# Reading a nanobody interface with a NifU family protein

A methionine sits in a loop at the heart of this site, with a proline, a phenylalanine and several acidic residues around it. The target is a NifU family protein from Actinomycetota, possibly a single domain of it.

Target sequence: MLDEATIVLALDEVRSLVQADGGDMELVGLDADSVRLRLVLEGASCEECVMPRDFLEQIALDVLKRNVPGVAAVSIDDPREHPGYVPSEH

Starting nanobody: EVQLVESGGGLVQPGGSLTLSCAASGFTFSIYTWAWYRQAPGKKRELVAGVSKSNHTYYMDSVKGRFTISRDNAKNSVYLQMNSLRAEDTAVYYCAAEDKFAKGEPYWGQGTLVTVSS

Predicted complex (target, then binder):
């Protein structure tokens, strides 16, 4: 069983990549070996500057596997990929 | 037409250095995330390093401190400086550009071979 607090601590490295642009990353849920995250962009100065979802998933999985045994998959809910997404004004 | 052309690969001894280049044409280079991937014989292609539009970088653990990714928007080019090369770095290296909203397949180059051998 994956421990939420341990996962959140391990994600600090991934969060700092998006926090540099004013975004953040939230934990949405845990399954047996999977971690579900959400990319938060409402504070970002440049939403499109934040790395694409598939890069962020690869990074997050790499970070989590190093720090939390048992993690096999990561999925990120990226609002930029939602229907009707409109980039922020600057 | 979008084209990515890698160069700079070759044969080098362990401990040596190489600089890979990726020249891009046919689109607005500055709005993309850029990455280097590699594929060793019999293995899956893997992310090596990435650089965002805002110049934030990421490296896989095995290359941290040895490889440096950079981008030069004026020259439409991405670089990978590889130092302290090891035999396990032997692979075909590909540059890739990903759509700013991740809505399609990445653009890929043709690859450049790096061989690290005595």
């Amino acid at each position: 069983m994956l421990d939420e607090a341990t996962i959140v601590l391990a994600l600090d490295e991934v969060r700092s990549l998006v926090q540099a642009d004013g975004g953040d990353m939230e934990l949405v849920g845990l399954d047996a070996d999977s971690v579900r995250l959400r990319l938060v962009l409402e504070g970002a100065s440049c939403e499109e500057c934040v790395m694409p979802r598939d890069f962020l998933e690869q990074i997050a999985l790499d970070v989590l596997k190093r720090n939390v045994p048992g993690v096999a998959a990561v999925s990120i809910d990226d609002p930029r990929e939602h229907p009707g997404y409109v980039p922020s004004e600057h | 037409e979008v084209q990515l052309v890698e160069s700079g690969g070759g044969l080098v001894q362990p401990g040596g250095s190489l600089t890979l280049s990726c020249a891009a044409s046919g689109f607005t280079f500055s709005i993309y995330t850029w990455a280097w991937y590699r594929q060793a014989p019999g293995k899956k292609r893997e992310l090596v390093a990435g650089v965002s539009k805002s110049n934030h970088t990421y490296y896989m653990d095995s290359v941290k401190g040895r490889f440096t990714i950079s981008r030069d928007n004026a020259k439409n080019s991405v670089y990978l400086q590889m130092n302290s090369l090891r035999a396990e770095d032997t692979a075909v290296y590909y540059c890739a550009a990903e759509d700013k909203f991740a809505k399609g397949e990445p653009y890929w180059g043709q690859g450049t071979l790096v061989t690290v051998s005595s």

All structures and binding changes here are computational predictions, not observations. Numbering runs sequentially along each chain, without an antibody scheme. Each variant is built from and compared with the parent sequence, meaning the best design so far.

## E98S+F101E

Q: In the binder's CDR3, Glu98 rests on target Pro52 and Phe55 near the like-charged Asp54, while binder Phe101 touches target Glu48, Arg80 and Tyr85. Is E98S+F101E going to bind worse?

A: No, it is predicted to bind about equally, so the parent sequence stays. Ser98 grazes target Pro52, and Glu101 has no lasting partner. New contacts elsewhere, including binder Ala102 against target Arg80, may compensate.

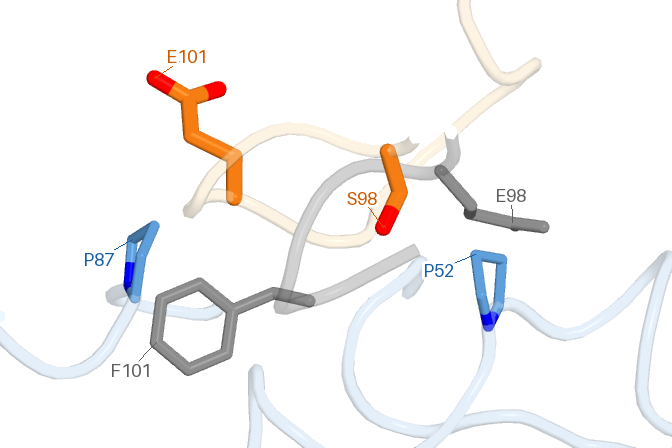
E98S+F101E near target Pro52 and Pro87, with the old binder laid onto the new pose, old side chains gray, new ones orange and target residues blue. These views use one predicted model apiece and draw its polar contacts as dashes; only those that persist from model to model count as bonds in the text.

## K53R

Q: Binder Lys53, in CDR2, lies against target Cys49. Does K53R outperform the parent sequence?

A: Yes, it is predicted to, and it is carried forward. Arg53 keeps the charge and the contact with target Cys49. Its broader guanidinium group may suit this acidic neighbourhood, though the contacts show no clear cause.

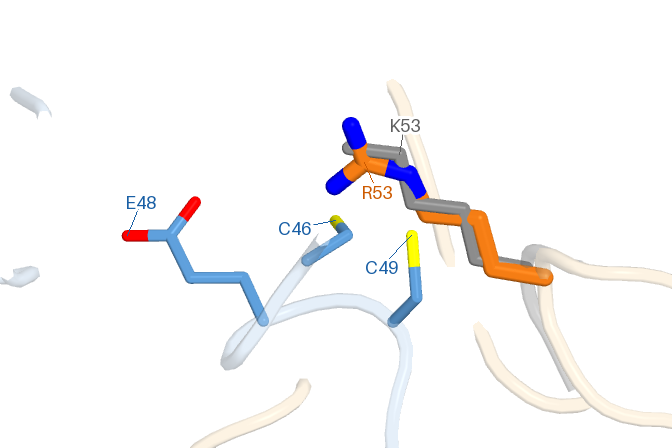
K53R beside target Cys46, Glu48 and Cys49.

## S54R+E98S

Q: Binder Ser54, in CDR2, hydrogen-bonds to target Asp21, and binder Glu98 touches target Pro52. Is S54R+E98S enhancing, neutral or detrimental for predicted affinity?

A: Detrimental, so it is dropped. Arg54 bonds to target Ser45 instead and touches Cys49, while binder Ser98 still meets the proline. Binder Tyr58 also loses its hydrogen bond to target Asp62. The lost bonds may matter, but neither edit can be blamed alone.

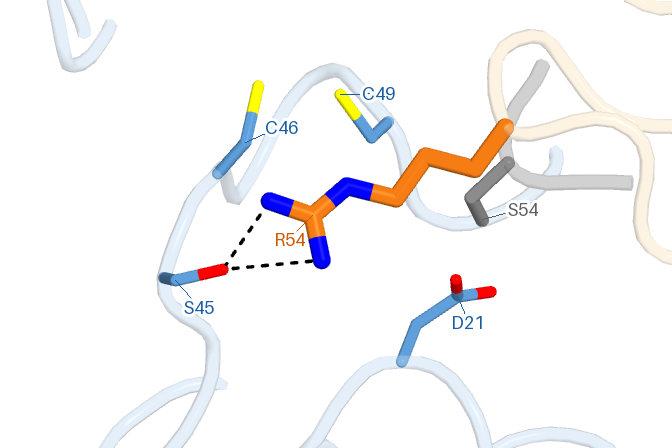
S54R among target Asp21, Ser45, Cys46 and Cys49.

## H56D

Q: Binder His56, in CDR2, touches target Ala20 and hydrogen-bonds to Asp21. How does H56D stack up against the parent sequence?

A: Far behind it in predicted binding, and the model finds no reliable placement for the binder. A likely reason is repulsion between the new carboxylate and target Asp21.

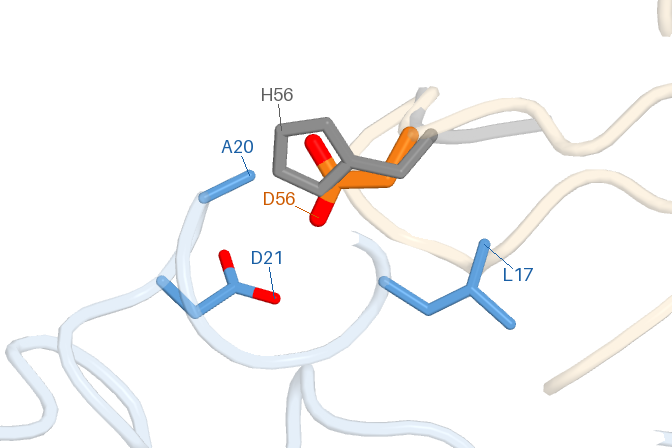
H56D with target Leu17, Ala20 and Asp21.

## S52R

Q: Binder Ser52, in CDR2, sits against target Met51. Would S52R hurt how the binder sticks?

A: Yes, it is predicted to hurt badly. No trustworthy pose emerges, so we can only infer that arginine is too large for the space serine occupies.

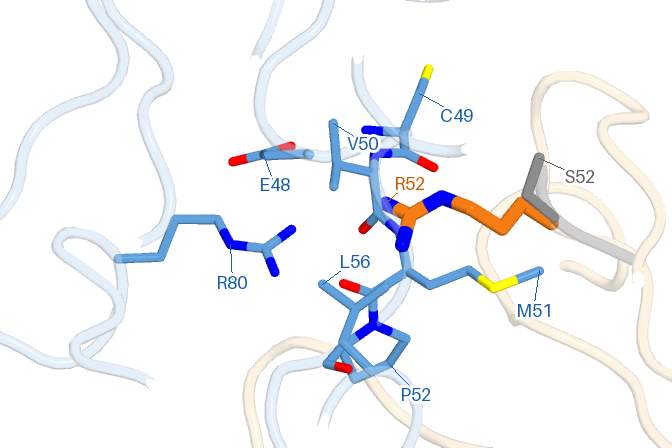
S52R laid onto the earlier design's pose, near target Cys49, Met51 and Pro52.

## S52V

Q: Valine is a compact, nonpolar replacement for the same serine beside target Met51. What verdict would you give S52V?

A: Very unfavourable; predicted binding falls sharply, again without a dependable pose. Even a branched side chain this small may crowd the target loop, or the serine hydroxyl may matter in a way the contacts do not show.

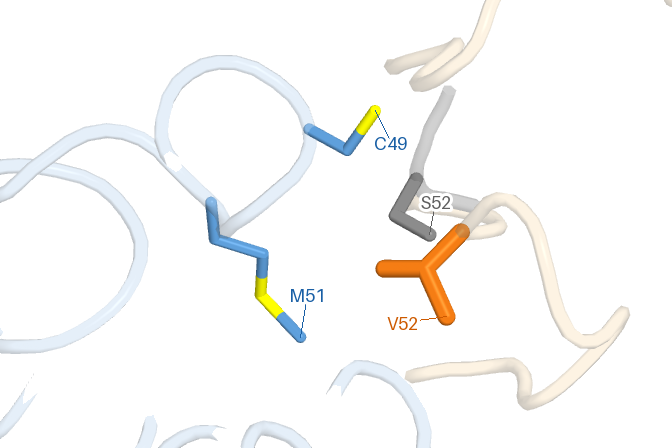
S52V beside target Cys49 and Met51.

## D99F

Q: Binder Asp99, in CDR3, only brushes target Pro52. Is the D99F variant going to bind worse?

A: No, about equally in the model, and the edit is not kept. Phe99 makes the same glancing contact, which suggests that the ring finds little surface to cover.

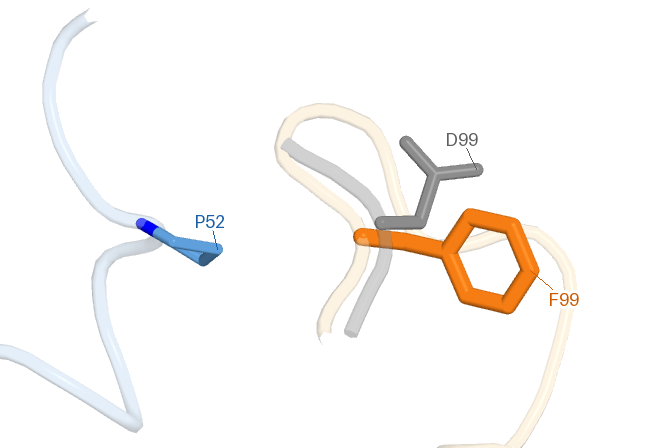
D99F near target Pro52.

## H56R

Q: H56R replaces the binder histidine that meets target Ala20 and Asp21. Is it correct to say that this variant outperforms the parent sequence?

A: Correct, by prediction, and it becomes the parent sequence. Arg56 rests on target Ala20, hydrogen-bonds to its backbone and forms a salt bridge with Asp21. Complementary charge probably helps, consistent with the result for aspartate here. Binder Lys100 also gains a salt bridge to target Glu48.

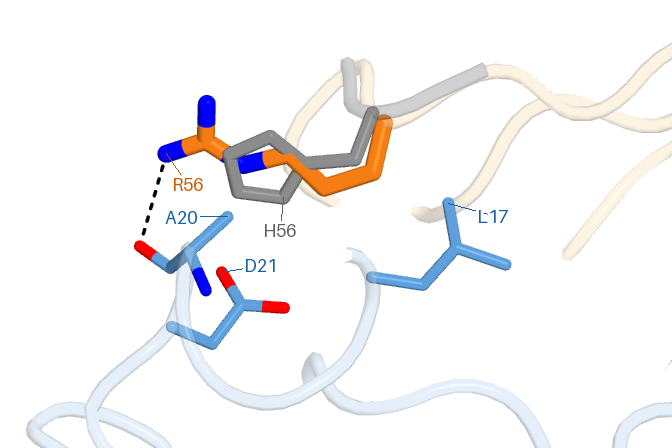
H56R with target Leu17, Ala20 and Asp21.

## T33A+K100Y

Q: Binder Thr33, in CDR1, touches target Pro52 and Phe55, while Lys100, in CDR3, pairs with target Glu48. How would you classify T33A+K100Y: enhancing, neutral or detrimental?

A: Strongly enhancing for predicted affinity, and both edits are kept. Ala33 meets target Met51, and Tyr100 lies against target Glu48, Arg80 and Tyr85. Binder Leu47 gains contact with target Gln58 and Ile59, while binder Phe101 leaves target Arg80. The smaller alanine may allow a closer fit while the ring covers a broad patch, but their contributions cannot be separated.

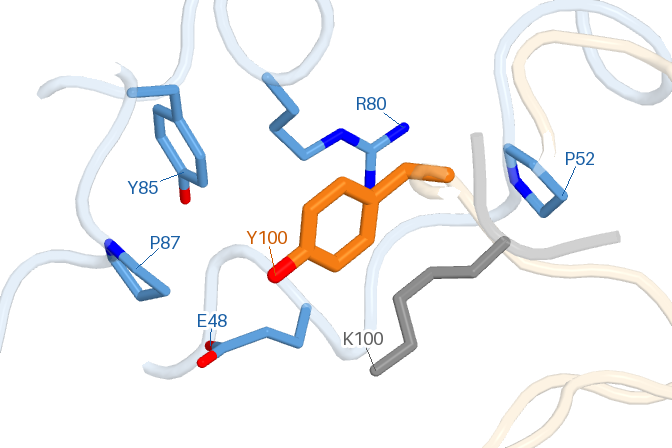
K100Y among target Glu48, Pro52, Arg80, Tyr85 and Pro87.

## F101S

Q: Binder Phe101 now has no persistent contact with the target. How does F101S compare with the parent sequence?

A: Roughly level in predicted binding, so Phe101 stays. Ser101 has no regular partner either, suggesting that this position contributes little in the current pose.

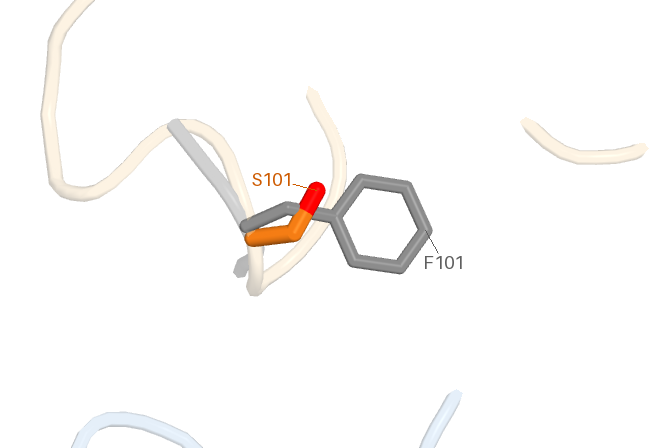
F101S, with no target residue close enough to draw.

## S52Y+K103G

Q: Binder Ser52 touches target Met51, and Lys103, in CDR3, grazes target Glu81. Would S52Y+K103G hurt binding?

A: Yes, the predicted loss is large. Tyr52 hydrogen-bonds to target Asp21 and touches Cys49 and Met51, while binder Gly103 holds no contact. Binder Ala33 moves from target Met51 to Pro52, and binder Leu47 loses target Ile59. Crowding at position 52 would fit the earlier variants, though the glycine may contribute.

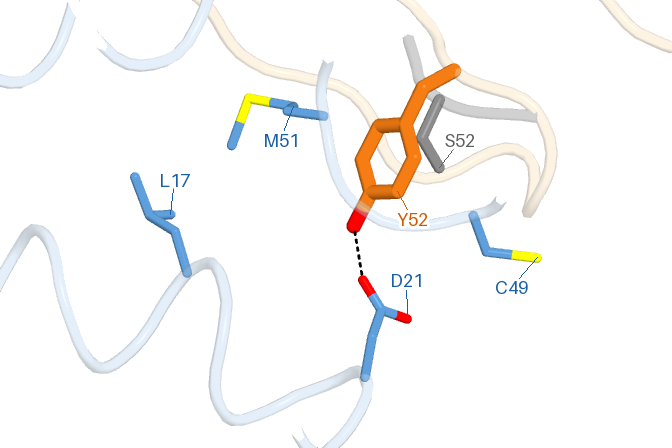
S52Y among target Leu17, Asp21, Cys49 and Met51.

## S54Y+Y58L

Q: Binder Ser54 now touches target Cys49. Tyr58, also in CDR2, hydrogen-bonds to the backbone of target Leu17 and nestles against Leu17, Met51 and Phe55. What is your verdict on S54Y+Y58L?

A: Unfavourable; predicted binding goes down. Tyr54 reaches target Cys46, Glu48 and Cys49. Binder Leu58 touches target Phe55 and Ile59 but has no hydroxyl for the backbone bond, and binder Arg56 loses target Ala20. These losses may outweigh the added packing, with either edit responsible.

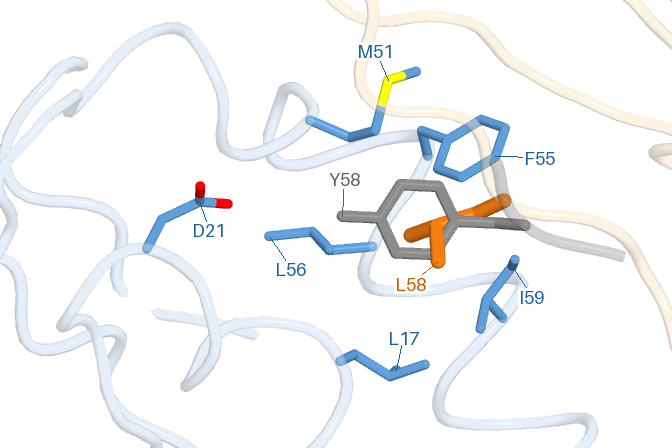
Y58L with target Leu17, Met51, Phe55 and Ile59.

## E98F

Q: Binder Glu98 touches target Pro52 and lies close to the negative charge of Asp54. Is the E98F variant going to bind worse?

A: Yes, worse in the model. Phe98 keeps the proline contact and removes the like-charge pairing, but binder Tyr100 loses target Tyr85. The bulky ring may disturb how CDR3 sits.

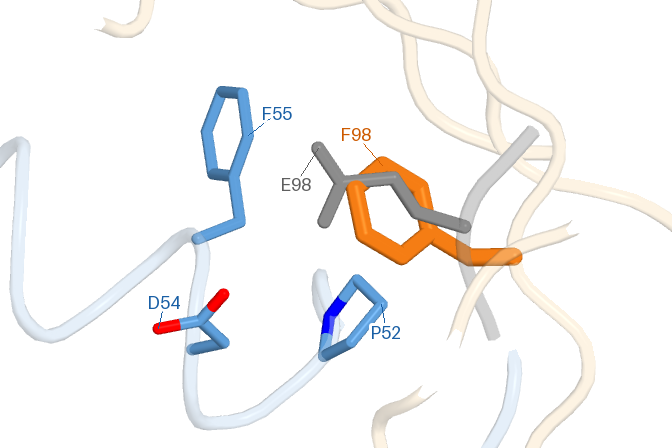
E98F beside target Pro52, Asp54 and Phe55.

## S52M+Y100N

Q: Binder Ser52 meets target Met51, and binder Tyr100 covers target Glu48, Arg80 and Tyr85. Does S52M+Y100N outperform the parent sequence?

A: No, it is predicted to underperform by a wide margin. Met52 touches target Met51 and Phe55, but binder Arg53 and Ser54 both lose target Cys49. Binder Asn100 bonds to the backbone of target Glu48 and touches Pro52, without reaching Arg80 or Tyr85. Both CDR2 crowding and the missing ring are plausible causes.

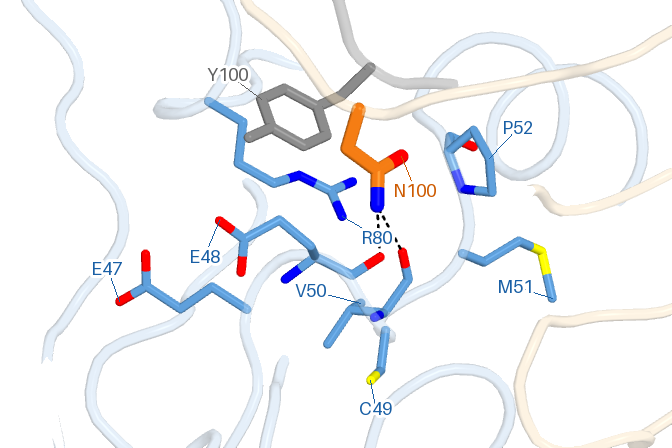
Y100N near target Glu48, Pro52 and Arg80.

## W34M+D99V

Q: Binder Trp34, in CDR1, has no stable target contact, and binder Asp99 skims target Pro52. Is W34M+D99V enhancing, neutral or detrimental?

A: Enhancing for predicted affinity, and both edits are carried forward. Met34 and Val99 engage the target no more than their predecessors, although binder Ala33 adds contact with target Pro52. The effect may be indirect, and the contacts do not say which edit matters.

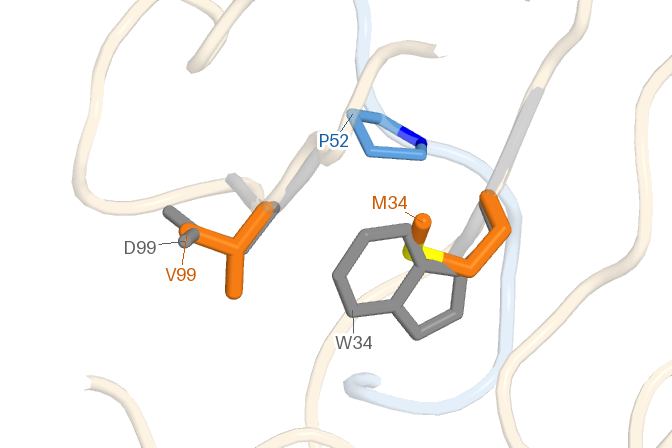
W34M+D99V with target Pro52.

## R56Y

Q: Binder Arg56 bonds to the backbone of target Ala20 and pairs with Asp21. How does R56Y stack up against the parent sequence?

A: Far behind it, according to the prediction. The binder shifts, with Tyr56 against target Ser16 and Leu17 and binder Ser52 parted from target Met51. Losing the salt bridge and backbone bond probably removes an anchor.

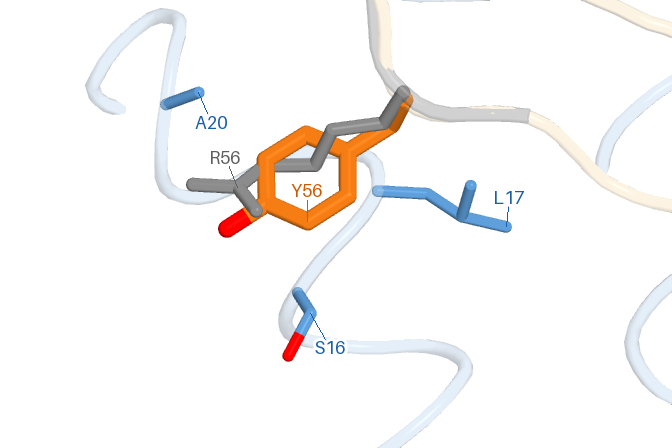
R56Y near target Ser16, Leu17 and Ala20, with the old binder laid onto the new pose.

## What this target wants

The best design carries T33A+W34M+K53R+H56R+D99V+K100Y. It is predicted to bind far better than the start, with a confidently modelled interface.

Final sequence: EVQLVESGGGLVQPGGSLTLSCAASGFTFSIYAMAWYRQAPGKKRELVAGVSRSNRTYYMDSVKGRFTISRDNAKNSVYLQMNSLRAEDTAVYYCAAEVYFAKGEPYWGQGTLVTVSS

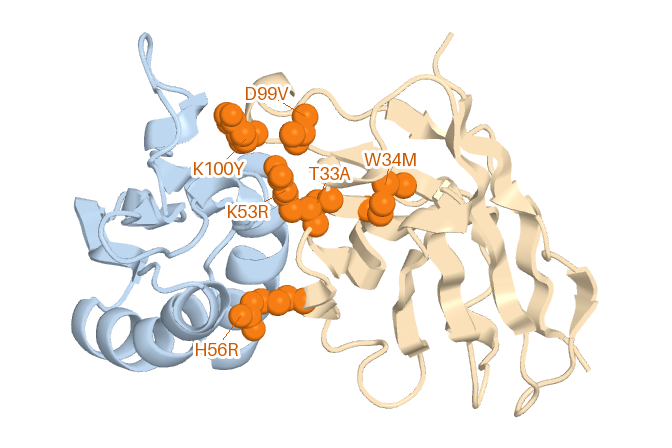
The final complex, with the target pale blue, the binder pale orange and side chains that differ from the start as orange spheres.

The predictions favor a binder that covers the target's nonpolar Met51, Pro52, Phe55 and Ile59, here using binder Ala33, Ala35, Leu47 and Tyr58. In CDR2, they favor serine at 52 against target Met51, arginine at 53 beside target Glu48 and Cys49, and arginine at 56 paired with target Asp21. Paired edits give less direct support for small residues at binder positions 33 and 54, a hydrogen-bonding tyrosine at 58, and a tyrosine at 100 spanning target Glu48, Arg80 and Tyr85.

Binder positions 99 and 101 appear tolerant. The predictions argue against enlarging binder Ser52, placing aspartate or tyrosine at 56, or putting a bulky ring at 98, even when the edit adds a contact or removes an awkward charge.